The target is A3G31_00635, a bacterial protein of the UPF0235 family, and the sequence used here may be one domain of it. Its site spans several strands, part of a helix and nearby loops.

Target sequence: MQKTLLKIKVTPRSSKNEVKELSDGVLRIRLTSPPTEGKANEHLVKFLAEIFNIKKSDIRIVSGFKSREKLVEISAKSIQIPTIKKV

The starting binder is an antibody Fv: VH: QVQLQQSGAELAKPGASVNLSCKASGYTFTNYPMHWVKQRPGQGLEWIGYILAFFGLMSYNQQFKDKATLTADKSSSTAYMQLSRLTYEDSSVYYCARTRKPFYESNPGIGVWGTGTTVTVSS VL: DVLMTQIPLSLPVSLGDQASISCRSSQNLVNFAGINLLEWYLQKPGQSPKLLIYKASNRASGVPDRFSGSGSGTDFTLKISRVEAEDLGVYYCFQSLKLPYTFGSGTKLEIK

Structure prediction before any mutation:
Amino acid sequence: MQKTLLKIKVTPRSSKNEVKELSDGVLRIRLTSPPTEGKANEHLVKFLAEIFNIKKSDIRIVSGFKSREKLVEISAKSIQIPTIKKV
Amino acid sequence: QVQLQQSGAELAKPGASVNLSCKASGYTFTNYPMHWVKQRPGQGLEWIGYILAFFGLMSYNQQFKDKATLTADKSSSTAYMQLSRLTYEDSSVYYCARTRKPFYESNPGIGVWGTGTTVTVSS
Amino acid sequence: DVLMTQIPLSLPVSLGDQASISCRSSQNLVNFAGINLLEWYLQKPGQSPKLLIYKASNRASGVPDRFSGSGSGTDFTLKISRVEAEDLGVYYCFQSLKLPYTFGSGTKLEIK
């Protein structure tokens, strides 16, 4: 099982969930969730599971629990295999 | 072996549109941003934007936002750039260029350049 | 936008000379991990650009060790220890930290 680290910056209280921008390996993601730490993190994991078509258990926030800037680990091959695309 | 093969020269009149293609091979097309760069005759390089096919994500230099439209066809591993409302200032060589690393790695920088497509806008 | 200023714009040399090209950015190019997001490209006459240096100082694969990059933050230098005929062309610096990404104006390395 391969692990991939994603650098993510979250913007809560957006009109929709989306990947907005990529710069310097940082994915800027907009979420509809309230800004509260637990809700934003829960929504992020759900959104990533949907767009990579993987289980939530394959996704782990490894740092930035209280920050808009997060490091997220994906324990799957979905990023290396172009079989699943949701945009 | 990573290759970016660009379409052939275009001759167009002012006001027309052209579509440029960039066919990628030798890597996982959707995982690497594809950049587009303009070079006027005898002049420097200008960054137009990128497309990341994985997410259907585009980013444009504001100078080109109303000029260039970036698309990609995942099934053929081909990136496209449409240039609209051509003027004489659009006469240039246009490059597609892939990043060094996939989108999920830091420090992507441009690593591999296509062959270039010359667009000539003439009456 | 990040302005990238290259000096000189034209650099006439004799074969075997050392050459030095300066690139200055209007903003700090160090990312969150302490890495300078500055690249150098060479465009030989009639060819596409090719990557020479990434992360300010790392030579790309196949680039001879006579090429070296240095600098940090806003001031960067590309040096060629002994210029060869195959080194002639236009050199560009490029920043990939902040959108829109920007190139320097270019430095033409040419024979005196």
């Amino acid at each position: 099982m391969q692990k991939t680290l994603l650098k993510i910056k979250v913007t809560p209280r957006s009109s929709k969930n989306e990947v907005k921008e990529l710069s310097d390996g940082v994915l800027r993601i907009r979420l509809t969730s309230p800004p509260t730490e637990g809700k934003a993190n829960e929504h992020l994991v759900k959104f990533l599971a949907e767009i990579f078509n993987i289980k939530k258990s394959d996704i782990r926030i490894v740092s930035g629990f209280k920050s808009r800037e997060k490091l997220v680990e994906i324990s799957a091959k979905s990023i290396q295999i172009p079989t699943i695309k949701k945009v | 072996q990573v290759q970016l093969q660009q379409s052939g020269a275009e001759l167009a009149k002012p006001g027309a549109s052209v579509n440029l293609s960039c066919k990628a091979s030798g890597y996982t097309f959707t995982n690497y941003p594809m950049h587009w760069v303009k070079q006027r005759p005898g002049q420097g390089l200008e960054w137009i934007g990128y497309i990341l096919a994985f997410f259907g994500l585009m980013s444009y230099n504001q100078q080109f936002k109303d000029k260039a439209t970036l698309t990609a066809d995942k099934s053929s591993s081909t990136a496209y750039m449409q240039l609209s409302r051509l003027t004489y200032e659009d006469s240039s060589v246009y490059y597609c260029a892939r990043t060094r690393k996939p989108f999920y790695e830091s420090n992507p920088g441009i690593g591999v350049w296509g062959t270039g497509t010359t667009v000539t806008v003439s009456s | 936008d990040v302005l990238m200023t290259q000096i000189p714009l034209s650099l006439p040399v004799s074969l075997g000379d050392q050459a030095s090209i300066s690139c200055r950015s209007s903003q700090n190019l160090v990312n969150f991990a302490g890495i300078n997001l500055l690249e150098w490209y060479l465009q030989k006459p009639g060819q596409s650009p090719k990557l020479l240096i990434y992360k300010a100082s790392n030579r790309a694969s196949g680039v001879p060790d006579r090429f070296s990059g240095s600098g940090s933050g806003t001031d960067f230098t590309l040096k060629i220890s002994r210029v060869e005929a195959e080194d002639l062309g236009v050199y560009y610096c490029f920043q990939s930290l902040k959108l829109p990404y920007t190139f320097g104006s270019g430095t033409k390395l040419e024979i005196k």

Numbering runs sequentially along each chain, not by an antibody scheme. All structures and binding effects here are computed, and none is measured. Each mutant is compared with the template, the best design so far.

## Four loop positions

What happens with heavy-chain N31Q/N107L and light-chain F32Y/L37M together? The mutant comes out far behind in the prediction, with no reliable pose. In the template, heavy-chain Asn31 hydrogen-bonds to the backbone of target Ile79, and Asn107 grazes target Asp24. Light-chain Phe32 and Leu37 rest against target Lys7 and Asp24, respectively. No single mutation can be blamed.

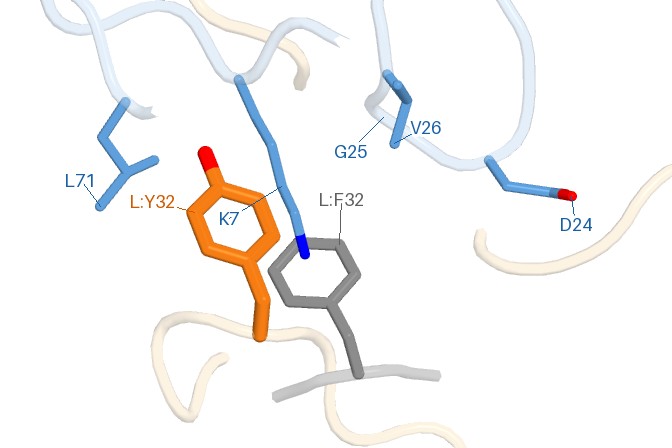
Light-chain F32Y near target Lys7, Asp24 and Val26, with the old side chain gray, the new one orange and the target's residues blue. In every panel, a dashed line is a polar contact in that particular model; the text follows the consensus of the predictions, so the two can differ.

## Two smaller side chains

How does heavy-chain L52N with light-chain N31S fare? It is expected to hurt badly, and its placement becomes uncertain. Heavy-chain Leu52 only brushes target Leu22, but light-chain Asn31 hydrogen-bonds to target Asp24. Serine may be too short to keep that bond, though either mutation could be responsible.

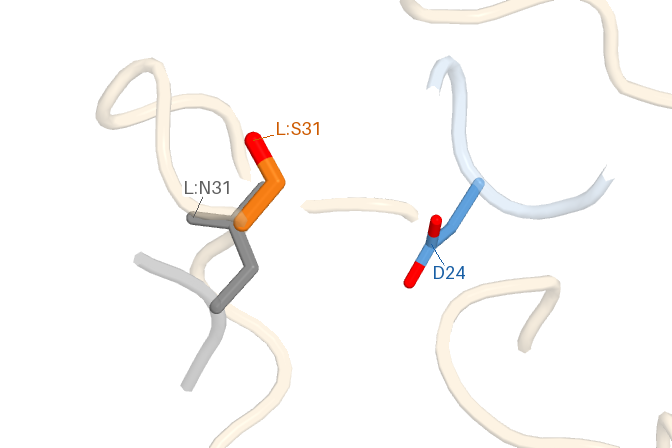
Light-chain N31S beside target Asp24.

## CDR-H3 and CDR-L1

What about heavy-chain Y104T/P108M with light-chain F32V/L37F? The modelled interaction gets weaker. Heavy-chain Tyr104 lies against target Thr4 and Ile79, whereas threonine reaches Thr4 and Leu6. Light-chain Val32 gives up target Lys7, and light-chain Asn31 loses its bond to target Asp24. Shrinking two aromatic side chains plausibly loosens the fit.

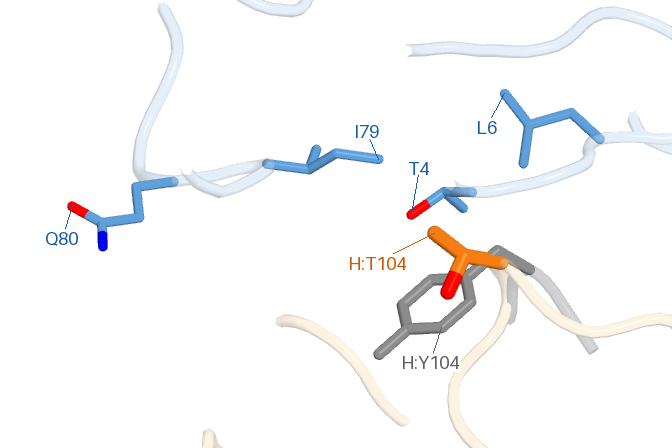
Heavy-chain Y104T with target Thr4, Leu6, Ile79 and Gln80.

## A charge in CDR-L1

Does light-chain A33E change anything? It comes out ahead in the prediction and enters the template. Alanine has no steady contact, while glutamate just reaches target Lys7, and heavy-chain Phe54 adds a contact with target Gln80. Attraction between opposite charges may help, although no salt bridge appears.

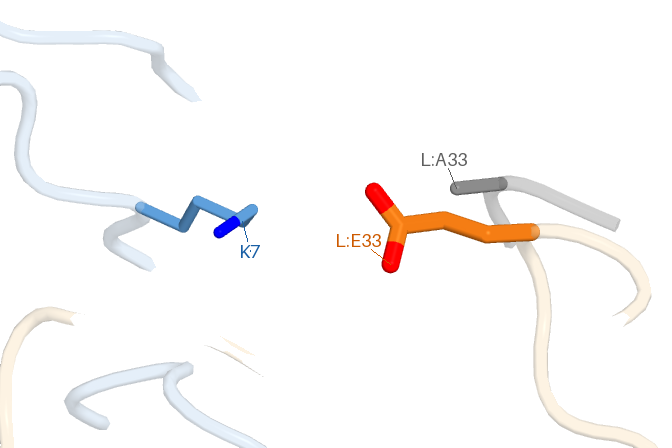
Light-chain A33E near target Lys7.

## Ring or branch

Can isoleucine stand in for phenylalanine in heavy-chain F103I? The mutation is expected to hurt severely, leaving no dependable pose. Phe103, in CDR-H3, sits against target Leu22 and Leu27. Both side chains are hydrophobic, so the ring's reach and flat shape probably matter.

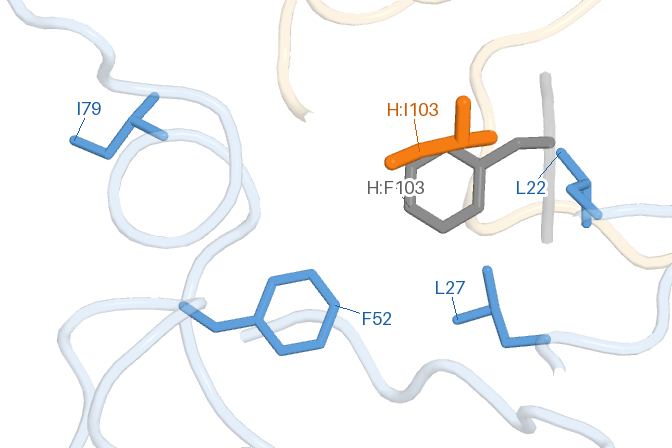
Heavy-chain F103I among target Leu22, Leu27, Phe52 and Ile79.

## Acids in the heavy chain

Where does heavy-chain Y50L/F55D/L57E/N107E land? It falls far behind in the prediction and cannot be placed with confidence. In the template, Phe55 covers target Val19, Leu27, Ile51 and Phe52, and Leu57 lies along target Lys20 to Leu22. Tyr50 hydrogen-bonds to the backbone of target Leu22, and the backbone of Asn107 bonds to target Asp24. The new acids would face greasy surface or like charges, both likely costly.

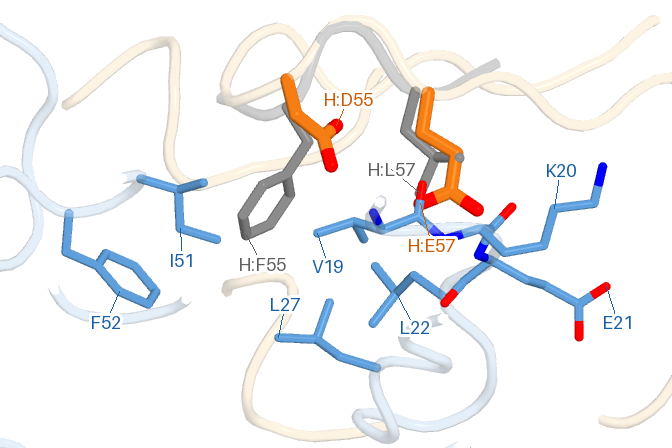
Heavy-chain L57E/F55D laid onto the earlier design's pose, with target Val19, Lys20, Glu21, Leu22, Leu27, Ile51 and Phe52.

## Amide to amine

What does light-chain N31K do? The modelled interaction gets much weaker. Lysine trades asparagine's hydrogen bond to target Asp24 for a salt bridge, while light-chain Phe32 loses target Val26 and heavy-chain Leu57 loses target Lys20. The longer side chain may displace its neighbours, costing more than the charge pair returns.

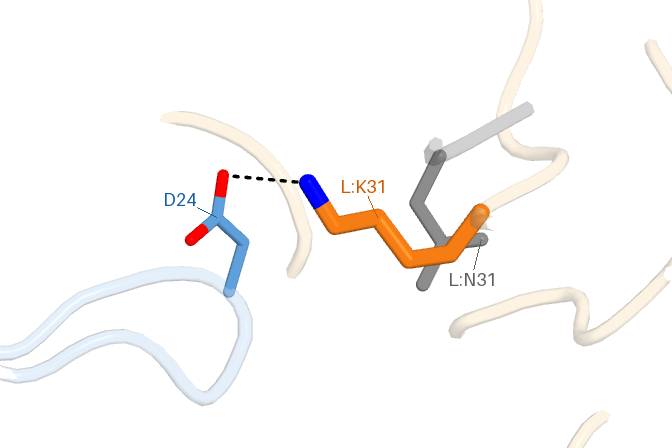
Light-chain N31K beside target Asp24.

## Trimming two loops

How does the template respond to heavy-chain F55L/N107G? The pair is expected to help, and both mutations carry forward. Leu55 keeps target Leu27 and Phe52, a smaller footprint than phenylalanine's. Gly107 loses the backbone bond to target Asp24, but neighbouring heavy-chain Ser106 now bonds to that aspartate's side chain and backbone. Glycine's flexibility may let the loop settle, though the two contributions cannot be separated.

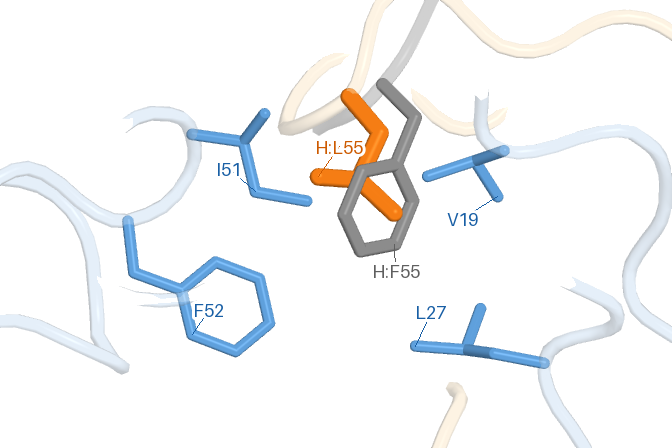
Heavy-chain F55L with target Val19, Leu27, Ile51 and Phe52.

## Changes across three loops

What follows from heavy-chain F54Y/R100D/S106G with light-chain L99A? The prediction puts this mutant far behind. Heavy-chain Gly106 cannot make serine's hydrogen bonds to target Lys7 and Asp24, and Tyr54 drops target Ile81. Light-chain Ala99 loses leucine's contacts with target Glu21 and Ser23, and light-chain Asn31 releases target Asp24. New hydrogen bonds to target Glu21 apparently fail to compensate.

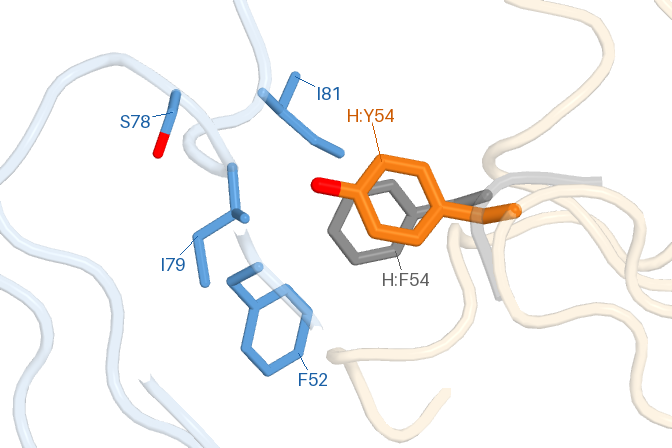
Heavy-chain F54Y with target Phe52, Ser78, Ile79 and Ile81.

## Methionine and glutamate

Is heavy-chain Y50M/G107E tolerated? It is expected to hurt greatly, and no trustworthy pose emerges. Methionine lacks the hydroxyl that Tyr50 offers the backbone of target Leu22. Glu107 would also put an acid near target Asp24, so either mutation could explain the result.

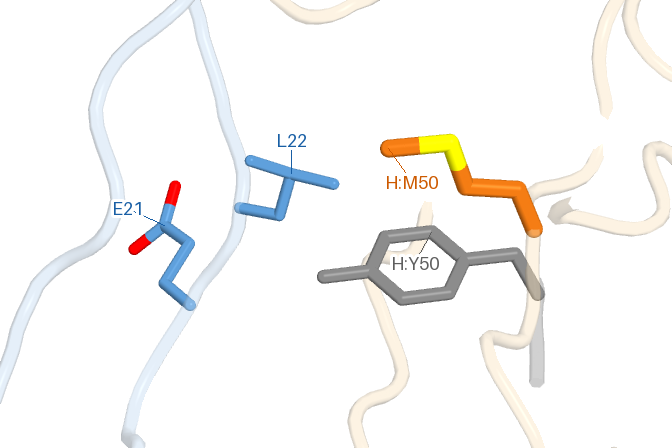
Heavy-chain Y50M near target Glu21 and Leu22.

## A lysine in CDR-H3

Does heavy-chain K101G matter? The prediction is essentially unchanged, and the template stays as it is. Neither residue holds a steady target contact. Small losses elsewhere, including heavy-chain Ser106's bond to the backbone of target Asp24, seem tolerable.

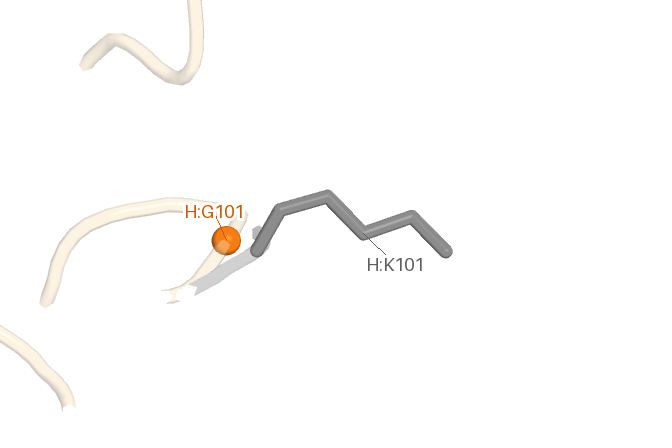
Heavy-chain K101G, with no target residue close enough to draw.

## Around CDR-H2

And if that mutation comes within heavy-chain F54L/G56D/M58Q/K101G? The modelled interaction gets stronger, and all four join the template. Leu54 keeps target Phe52 and Ile81 but releases Ile79, while the other three make no steady contact. Heavy-chain Phe103 gains target Phe52, and heavy-chain Thr28 gains target Gln80. Since K101G alone is neutral, the CDR-H2 mutations probably contribute, perhaps by letting neighbours fit more closely.

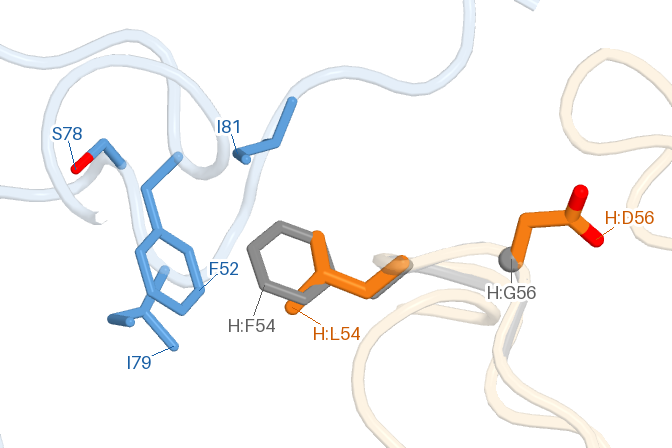
Heavy-chain F54L/G56D with target Phe52, Ser78, Ile79 and Ile81.

## A more polar surface

What comes of heavy-chain Y50I/L57N/Y104Q with light-chain L37R? The mutant trails far behind in the prediction, its pose unresolved. Heavy-chain Leu57 lies against target Val19, Glu21 and Leu22, and Tyr104 against target Thr4, Leu6 and Ile79. Amides probably suit these largely nonpolar spots poorly. Heavy-chain Tyr50's hydroxyl also goes, and light-chain Leu37 beside target Asp24 turns charged, so the cause remains open.

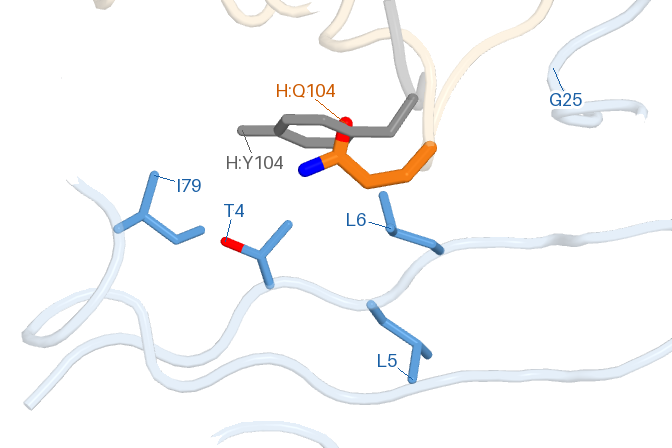
Heavy-chain Y104Q with target Thr4, Leu5, Leu6, Gly25 and Ile79.

## Two serines

Which way does heavy-chain S106N with light-chain S96I go? It is expected to hurt. Heavy-chain Asn106 bonds to target Lys7 in place of serine's partner, Asp24, which the backbone of heavy-chain Gly107 picks up. Light-chain position 96 makes no steady contact either way. Lost contacts with target Gln80 and Ser23 suggest a shifted fit.

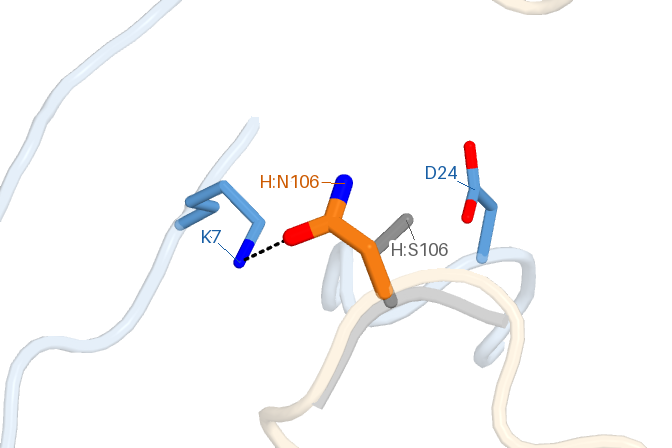
Heavy-chain S106N with target Lys7 and Asp24.

## Moving a ring

Can heavy-chain L55F/F103I exchange one aromatic position for another? The modelled interaction gets far weaker. Phe55 adds target Phe52, and light-chain Glu33 forms a salt bridge with target Lys7. Yet Phe103 spans target Leu6, Leu22, Leu27, Phe52 and Ile79, and isoleucine retains only Leu22. F103I also fares badly alone, making it the likely cause.

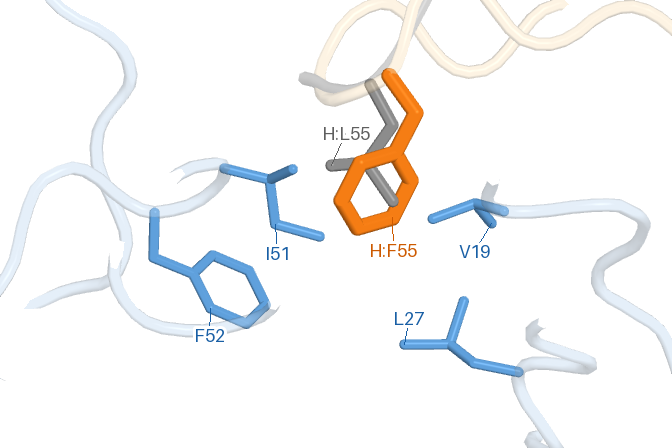
Heavy-chain L55F with target Val19, Leu27, Ile51 and Phe52.

## What the target wants

The best design carries heavy-chain F54L/F55L/G56D/M58Q/K101G/N107G and light-chain A33E. It comes out far ahead of the start in the prediction, with a confidently modelled interface.

Its sequence: VH: QVQLQQSGAELAKPGASVNLSCKASGYTFTNYPMHWVKQRPGQGLEWIGYILALLDLQSYNQQFKDKATLTADKSSSTAYMQLSRLTYEDSSVYYCARTRGPFYESGPGIGVWGTGTTVTVSS VL: DVLMTQIPLSLPVSLGDQASISCRSSQNLVNFEGINLLEWYLQKPGQSPKLLIYKASNRASGVPDRFSGSGSGTDFTLKISRVEAEDLGVYYCFQSLKLPYTFGSGTKLEIK

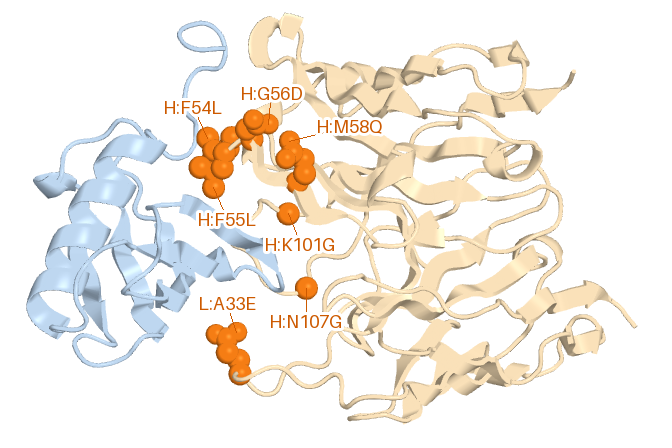
The whole final complex, with the target pale blue, the binder pale orange and side chains that differ from the start as orange spheres.

The predictions favor hydrophobic cover for the patch around target Leu22, Leu27, Phe52 and Ile79. The aromatic ring of heavy-chain Phe103 has the clearest support, flanked by leucines at 54, 55 and 57. Heavy-chain Tyr50 and Tyr104 also appear worth keeping, though neither is tested alone.

Around target Asp24, they favor small, neutral hydrogen-bond donors, light-chain Asn31 and heavy-chain Ser106, with glycine at heavy-chain 107. Light-chain Phe32, Leu37 and Leu99 supply surrounding packing, and glutamate at light-chain 33 suits the neighbourhood of target Lys7.

They disfavor isoleucine at heavy-chain 103, lysine at light-chain 31 despite its salt bridge and, less certainly, polar side chains on the hydrophobic patch or an acid at heavy-chain 107.